Researcher: The site offers an exposed strand, aromatic side chains and several positive charges, so a binder must reconcile backbone pairing, packing and electrostatics. It belongs to the 2-oxoglutarate dehydrogenase E1 component/KDG C-terminal domain-containing protein of Collibacillus ludicampi.

The target is: MRVLDDPYTANNGKEVERLILCTGKVAIDLSAALETGAFATNRLAIVRVEQLYPFPQDDLLQVLKRYPRLREVVWVQEEPKNMGAWMYMQPRLQALIHTPLRYIGWPERSSPAEGMADVHEGNQKQIIDKTLNFD

The starting nanobody is: EVQLVESGGGLVQPGGSLRLSCTTSTSFFSRMEMGWYRQAPGKQRELVASITSGGGTKYADSMKGRFTISRDNARNTVFLEMNNLTTEDTAVYYCNAKFDPDEFDTYYYWGQGTQVTVSS

Modeller: The structures and binding effects here are all predictions, not measurements, and may be mistaken. In the binder's CDR3 loop, F104, T106 and Y108 pair backbone to backbone with target G105, Y103 and L101, like an added strand. Binder D102 forms a salt bridge with target K130, and binder D105 bridges to target R102 and K130.

Researcher: Call the best design so far the template. What do the binder substitutions D100S+T106N+Y109V do to it?

Modeller: This candidate is inferior by the score. In the template, binder D100 grazes target K81, T106 hydrogen-bonds to that lysine, and Y109 rests on target P100. The candidate cannot be placed reliably, so which change matters is unclear.

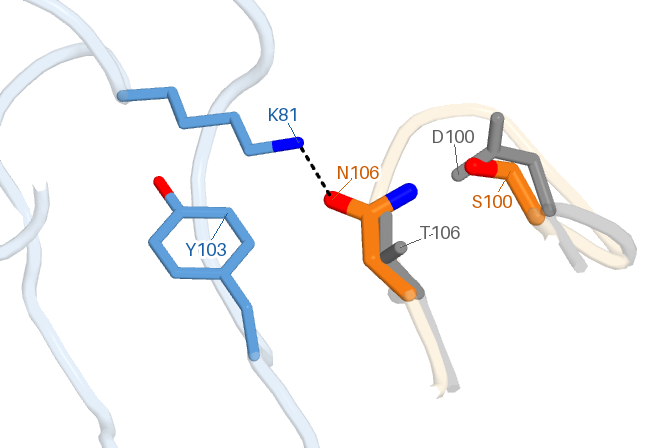
Binder T106N and D100S with target K81 and Y103, showing old side chains in gray, new ones in orange and target residues in blue. In every panel, a dashed line is a polar contact in that particular model; the description keeps to bonds found in a majority of the models.

Researcher: What about F28L+Y107R?

Modeller: It is superior by the score and becomes the template. Binder position 28, in CDR1, has no lasting contact either way. Binder R107 still lies against target R102, but trades tyrosine's hydrogen bond for neighbouring positive charges, and binder Y108 stops packing against target L101. These contacts don't explain the gain.

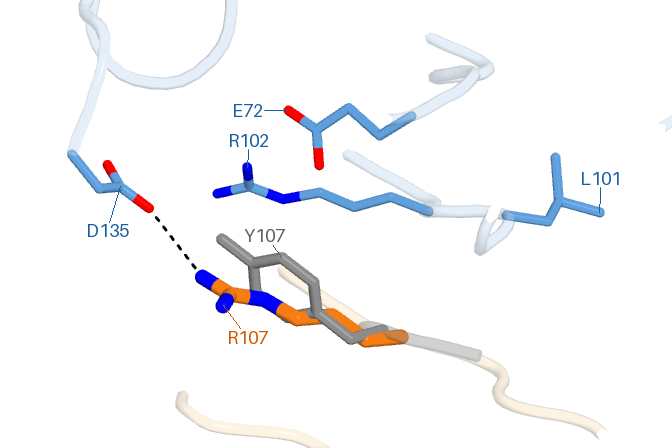
Binder Y107R with target L101 and R102.

Researcher: How does G56S+K98E fare?

Modeller: By the score it is superior, so both substitutions carry forward. Binder K98 sits near target K81, whereas E98 only brushes it, plausibly relieving repulsion. Binder Y108 also regains its packing with target L101. Position 56, in CDR2, stays off the interface, though its contribution can't be separated.

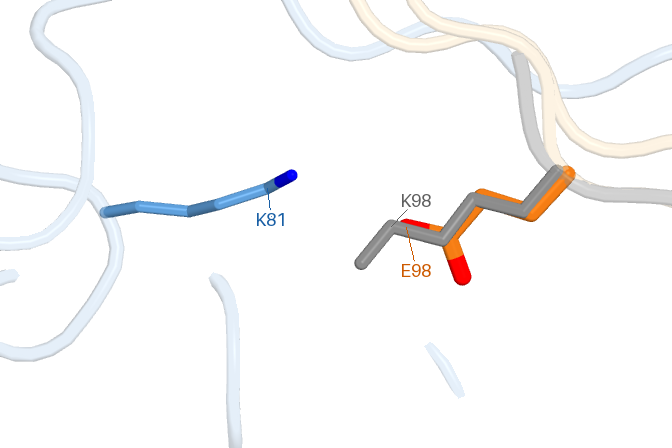
Binder K98E with target K81.

Researcher: And D105R+Y109S?

Modeller: That is far inferior by the score, and the template stays. Binder D105 bridges to target R102 and leans on target K130, while binder Y109 covers target P100. No dependable arrangement emerges, but arginine would plausibly repel those basic residues, and serine offers proline little surface.

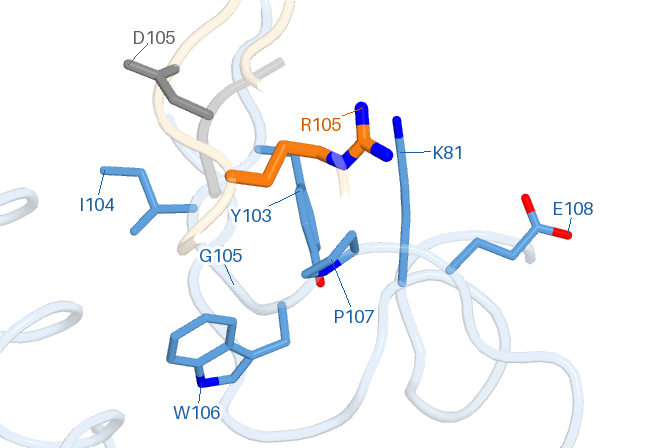
Binder D105R with target K81 and Y103 through E108.

Researcher: What happens with D105G+Y108F?

Modeller: The score rates it far inferior. Glycine removes the charge that binder D105 offers target R102. Binder Y108 nestles against target W86, Q90 and L101 and hydrogen-bonds to target K81; phenylalanine keeps the ring but lacks the hydroxyl. The new contacts are too uncertain to describe.

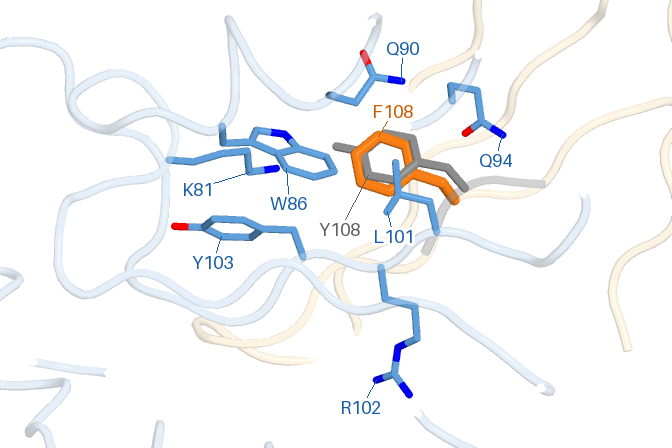
Binder Y108F with target K81, W86, Q90 and L101.

Researcher: And with histidine, D105G+Y108H?

Modeller: Again far inferior to the template by the score, with no trustworthy placement. A smaller, more polar ring may suit target W86 and L101 less well. However, both candidates share D105G, whose lost charge and added flexibility could account for both results.

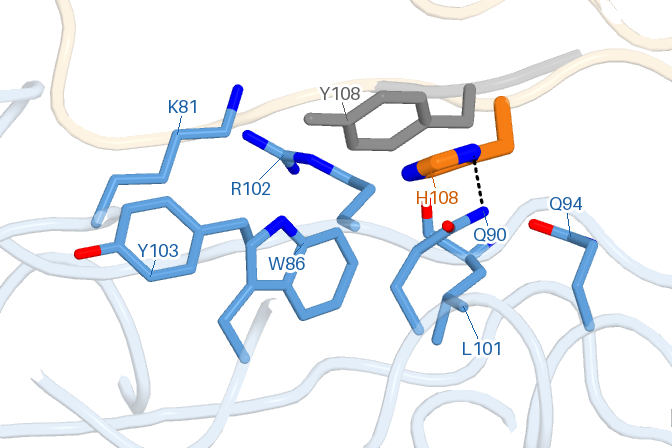
Binder Y108H with target K81, W86, Q90 and L101.

Researcher: What comes of T106I+R107F+Y109W?

Modeller: A candidate far inferior by the score, whose docking is unresolved. Isoleucine lacks the hydroxyl that binder T106 offers target K81. The other substitutions put bulky rings where the template meets target R102 and P100. Lost hydrogen bonding or crowding could be responsible.

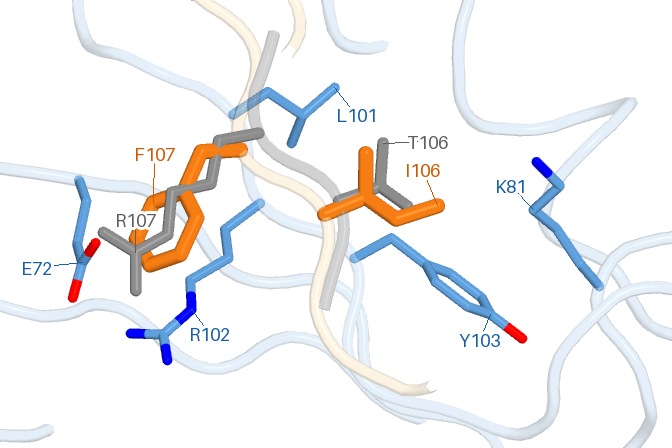
Binder T106I and R107F with target K81, R102 and Y103.

Researcher: How about F104T+D105S?

Modeller: It is inferior by the score, by a wide margin. Binder F104 lies among target G105, W106, P107, Q126 and K130, a surface threonine is probably too small to cover. Serine cannot replace binder D105's salt bridge to target R102. The resulting complex is too uncertain to confirm either idea.

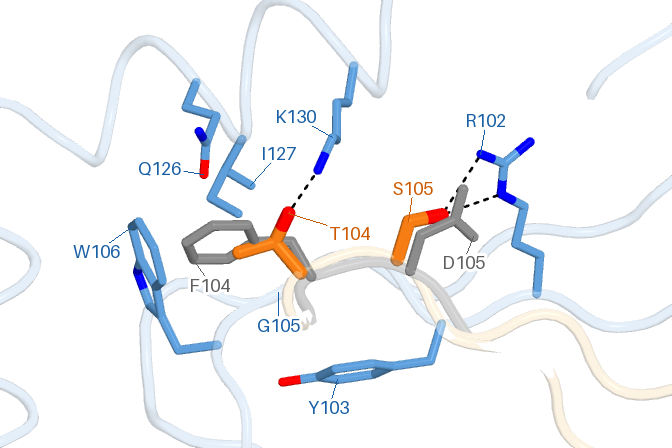
Binder F104T and D105S with target R102, W106, Q126 and K130.

Researcher: What does D102E+R107E give?

Modeller: A far inferior result by the score, without a reliable binding geometry. Glutamate at binder 107 looks complementary to target R102, so simple charge matching doesn't explain this. Perhaps lengthening binder D102 disturbs its salt bridge with target K130, but neither substitution is isolated.

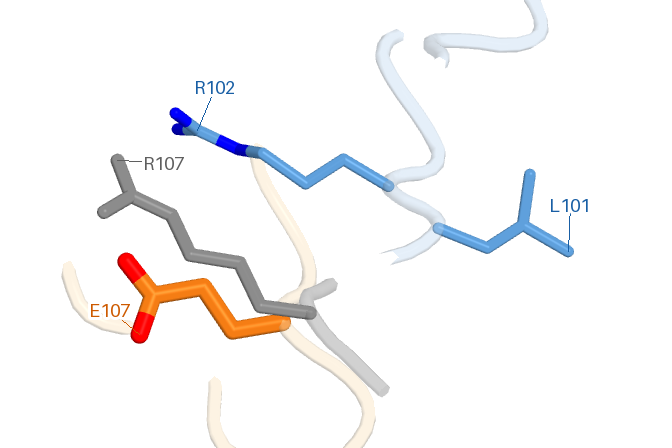
Binder R107E with target L101 and R102.

Researcher: And R107T+Y109R?

Modeller: By the score, this is far inferior. Binder T107 only skims target L101 and R102, giving up arginine's packing, while binder R109 still meets target P100. Binder Y108 loses its hydrogen bond to target K81. New hydrogen bonds from binder Q44 and R45 to target Q57 and H98 apparently don't compensate.

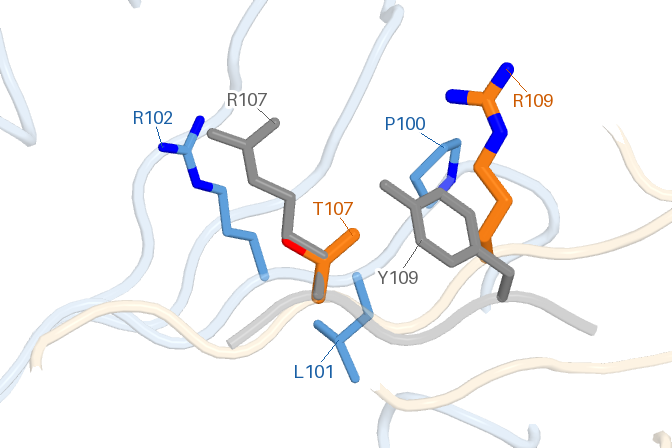
Binder R107T and Y109R with target P100, L101 and R102.

Researcher: Where does D102R+T106H land?

Modeller: It ranks as far inferior by the score. The acid paired with target K130 turns positive, and a ring replaces the small hydroxyl side chain bonded to target K81. Repulsion and poor fit are plausible, although the binder's new position is unsettled.

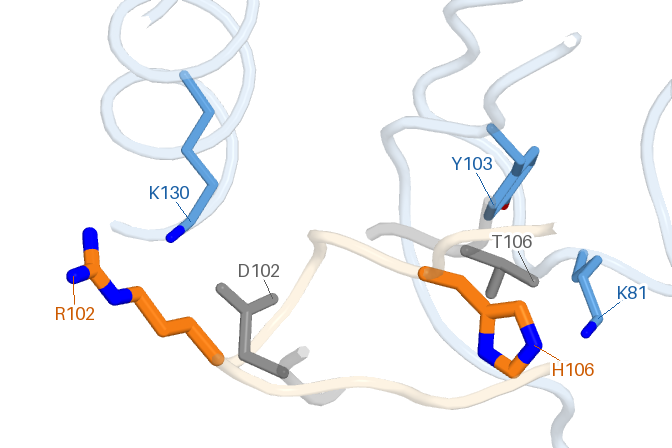
Binder T106H and D102R with target K81, Y103 and K130.

Researcher: What about M34L+P101R?

Modeller: This pair is superior by the score and joins the template. Neither position holds a steady target contact, before or after. Elsewhere, binder framework R45 gains hydrogen bonds to target H98 and the backbone of target Q94. Binder Y108 gains packing with that glutamine but loses its bond to target K81. The benefit is presumably indirect, perhaps through loop shape.

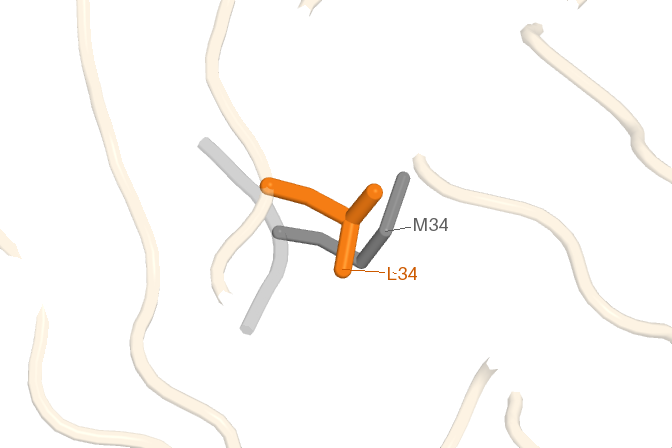
Binder M34L, with no target residue near enough to draw.

Researcher: How does N96S+D100N+D102Y compare?

Modeller: The score marks it far inferior, and no credible complex results. In this template, binder D100 and D102 form salt bridges with target K81 and K130, while binder N96 just grazes target Q94. Removing both negative charges is the likeliest cost.

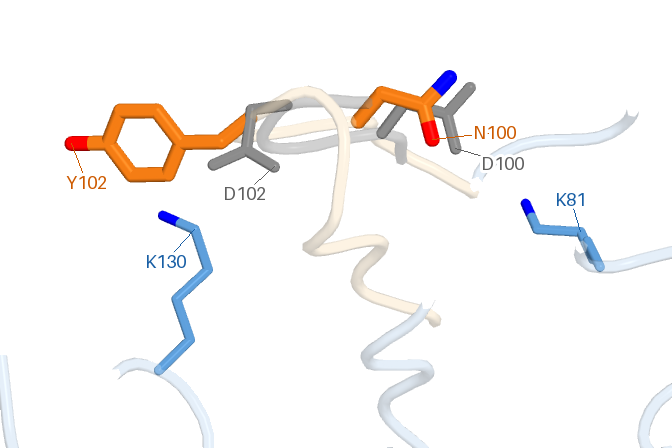
Binder D102Y and D100N with target K81 and K130.

Researcher: And N96T+E98R?

Modeller: It comes out far inferior by the score. Binder T96 loses the light touch on target Q94, and binder R98 returns a positive charge near target K81. Binder R101 now approaches target R102, while binder R45 loses its bond to target H98 and binder Y108 its packing with target Q94. Repulsion would fit both this result and the earlier gain accompanying K98E.

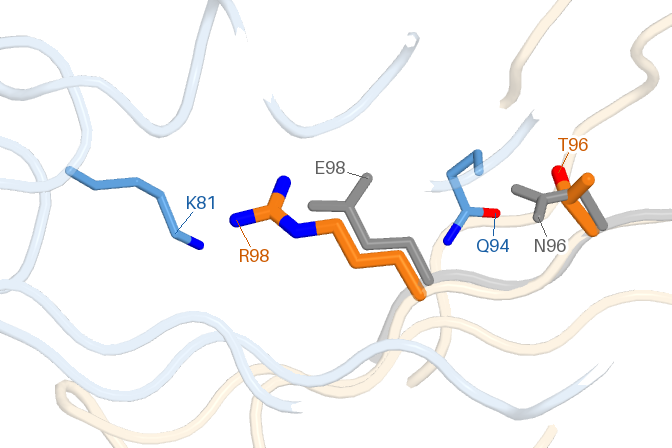
Binder E98R and N96T with target K81 and Q94.

Researcher: What follows from N96S+T106L+Y108I?

Modeller: The candidate is far inferior by the score. Backbone pairing with target Y103 and L101 survives, but binder L106 cannot make threonine's hydrogen bond to target K81. Binder I108 still contacts target W86 and L101, exchanging target Q94 for Q90, and binder S96 makes no lasting contact. Backbone pairing alone seems insufficient.

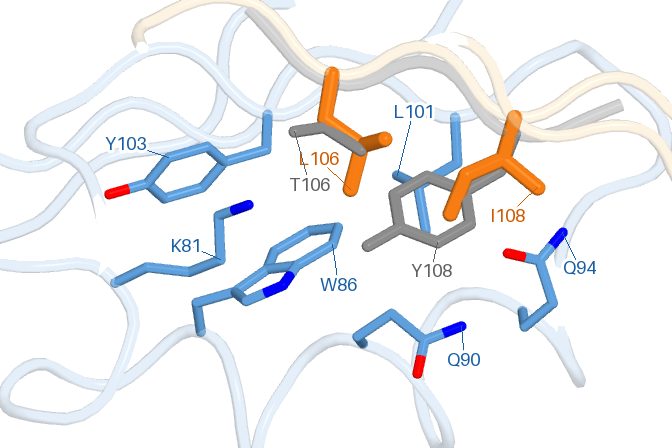
Binder Y108I and T106L with target K81, W86, L101 and Y103.

Researcher: How about E33G+S53D+F99L?

Modeller: It is superior by the score and becomes the template. These binder positions lie in CDR1, CDR2 and CDR3 respectively, and none engages the target steadily with either residue. The contacts leave the gain unexplained.

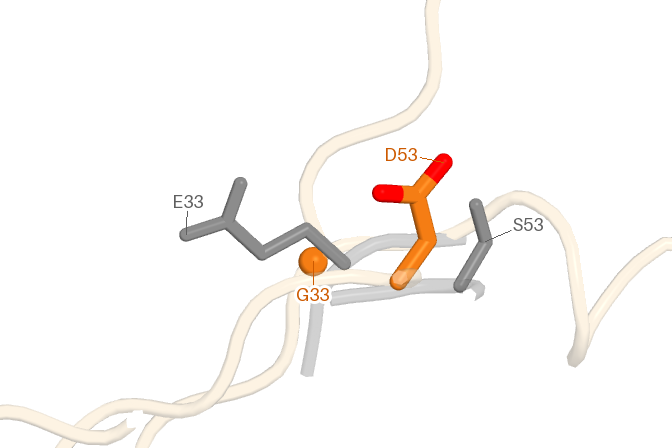
Binder E33G and S53D, with no target residue near enough to draw.

Researcher: Which design is best overall?

Modeller: That one, carrying F28L+E33G+M34L+S53D+G56S+K98E+F99L+P101R+Y107R. It is far superior to the start by the score, with moderate confidence in its predicted interface.

Its sequence is: EVQLVESGGGLVQPGGSLRLSCTTSTSLFSRMGLGWYRQAPGKQRELVASITDGGSTKYADSMKGRFTISRDNARNTVFLEMNNLTTEDTAVYYCNAELDRDEFDTRYYWGQGTQVTVSS

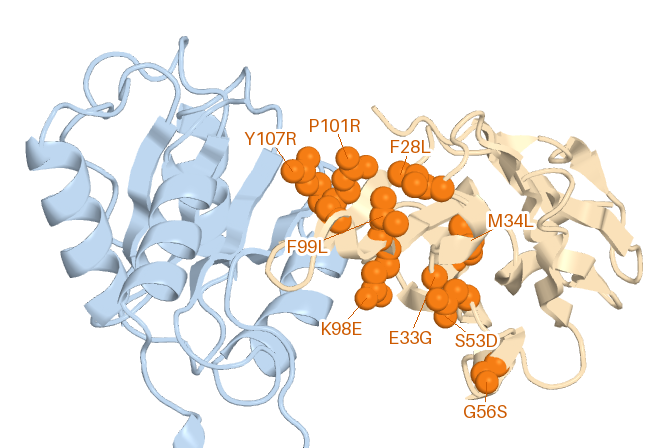
The whole final complex, with the target pale blue, the binder pale orange and side chains that differ from the start as orange spheres.

Researcher: What does this target want from a binder?

Modeller: The predictions favor a CDR3 that pairs with the target's strand through binder positions 104, 106 and 108. They favor phenylalanine at 104 against target W106, P107 and the adjacent helix, threonine at 106 bonded to target K81, and tyrosine at 108 against target W86, Q94 and L101. Aspartates at binder 100, 102 and 105 answer the charges of target K81, K130 and R102, while binder framework R45, Y94 and W110 gather around target H98.

They disfavor positive charge at binder 98, 102 or 105, removing those aspartates, shrinking the aromatic anchors and replacing the threonine. Since the substitutions all come in groups, each preference is an inference. Every superior candidate keeps that core intact and mostly changes positions with little direct target contact.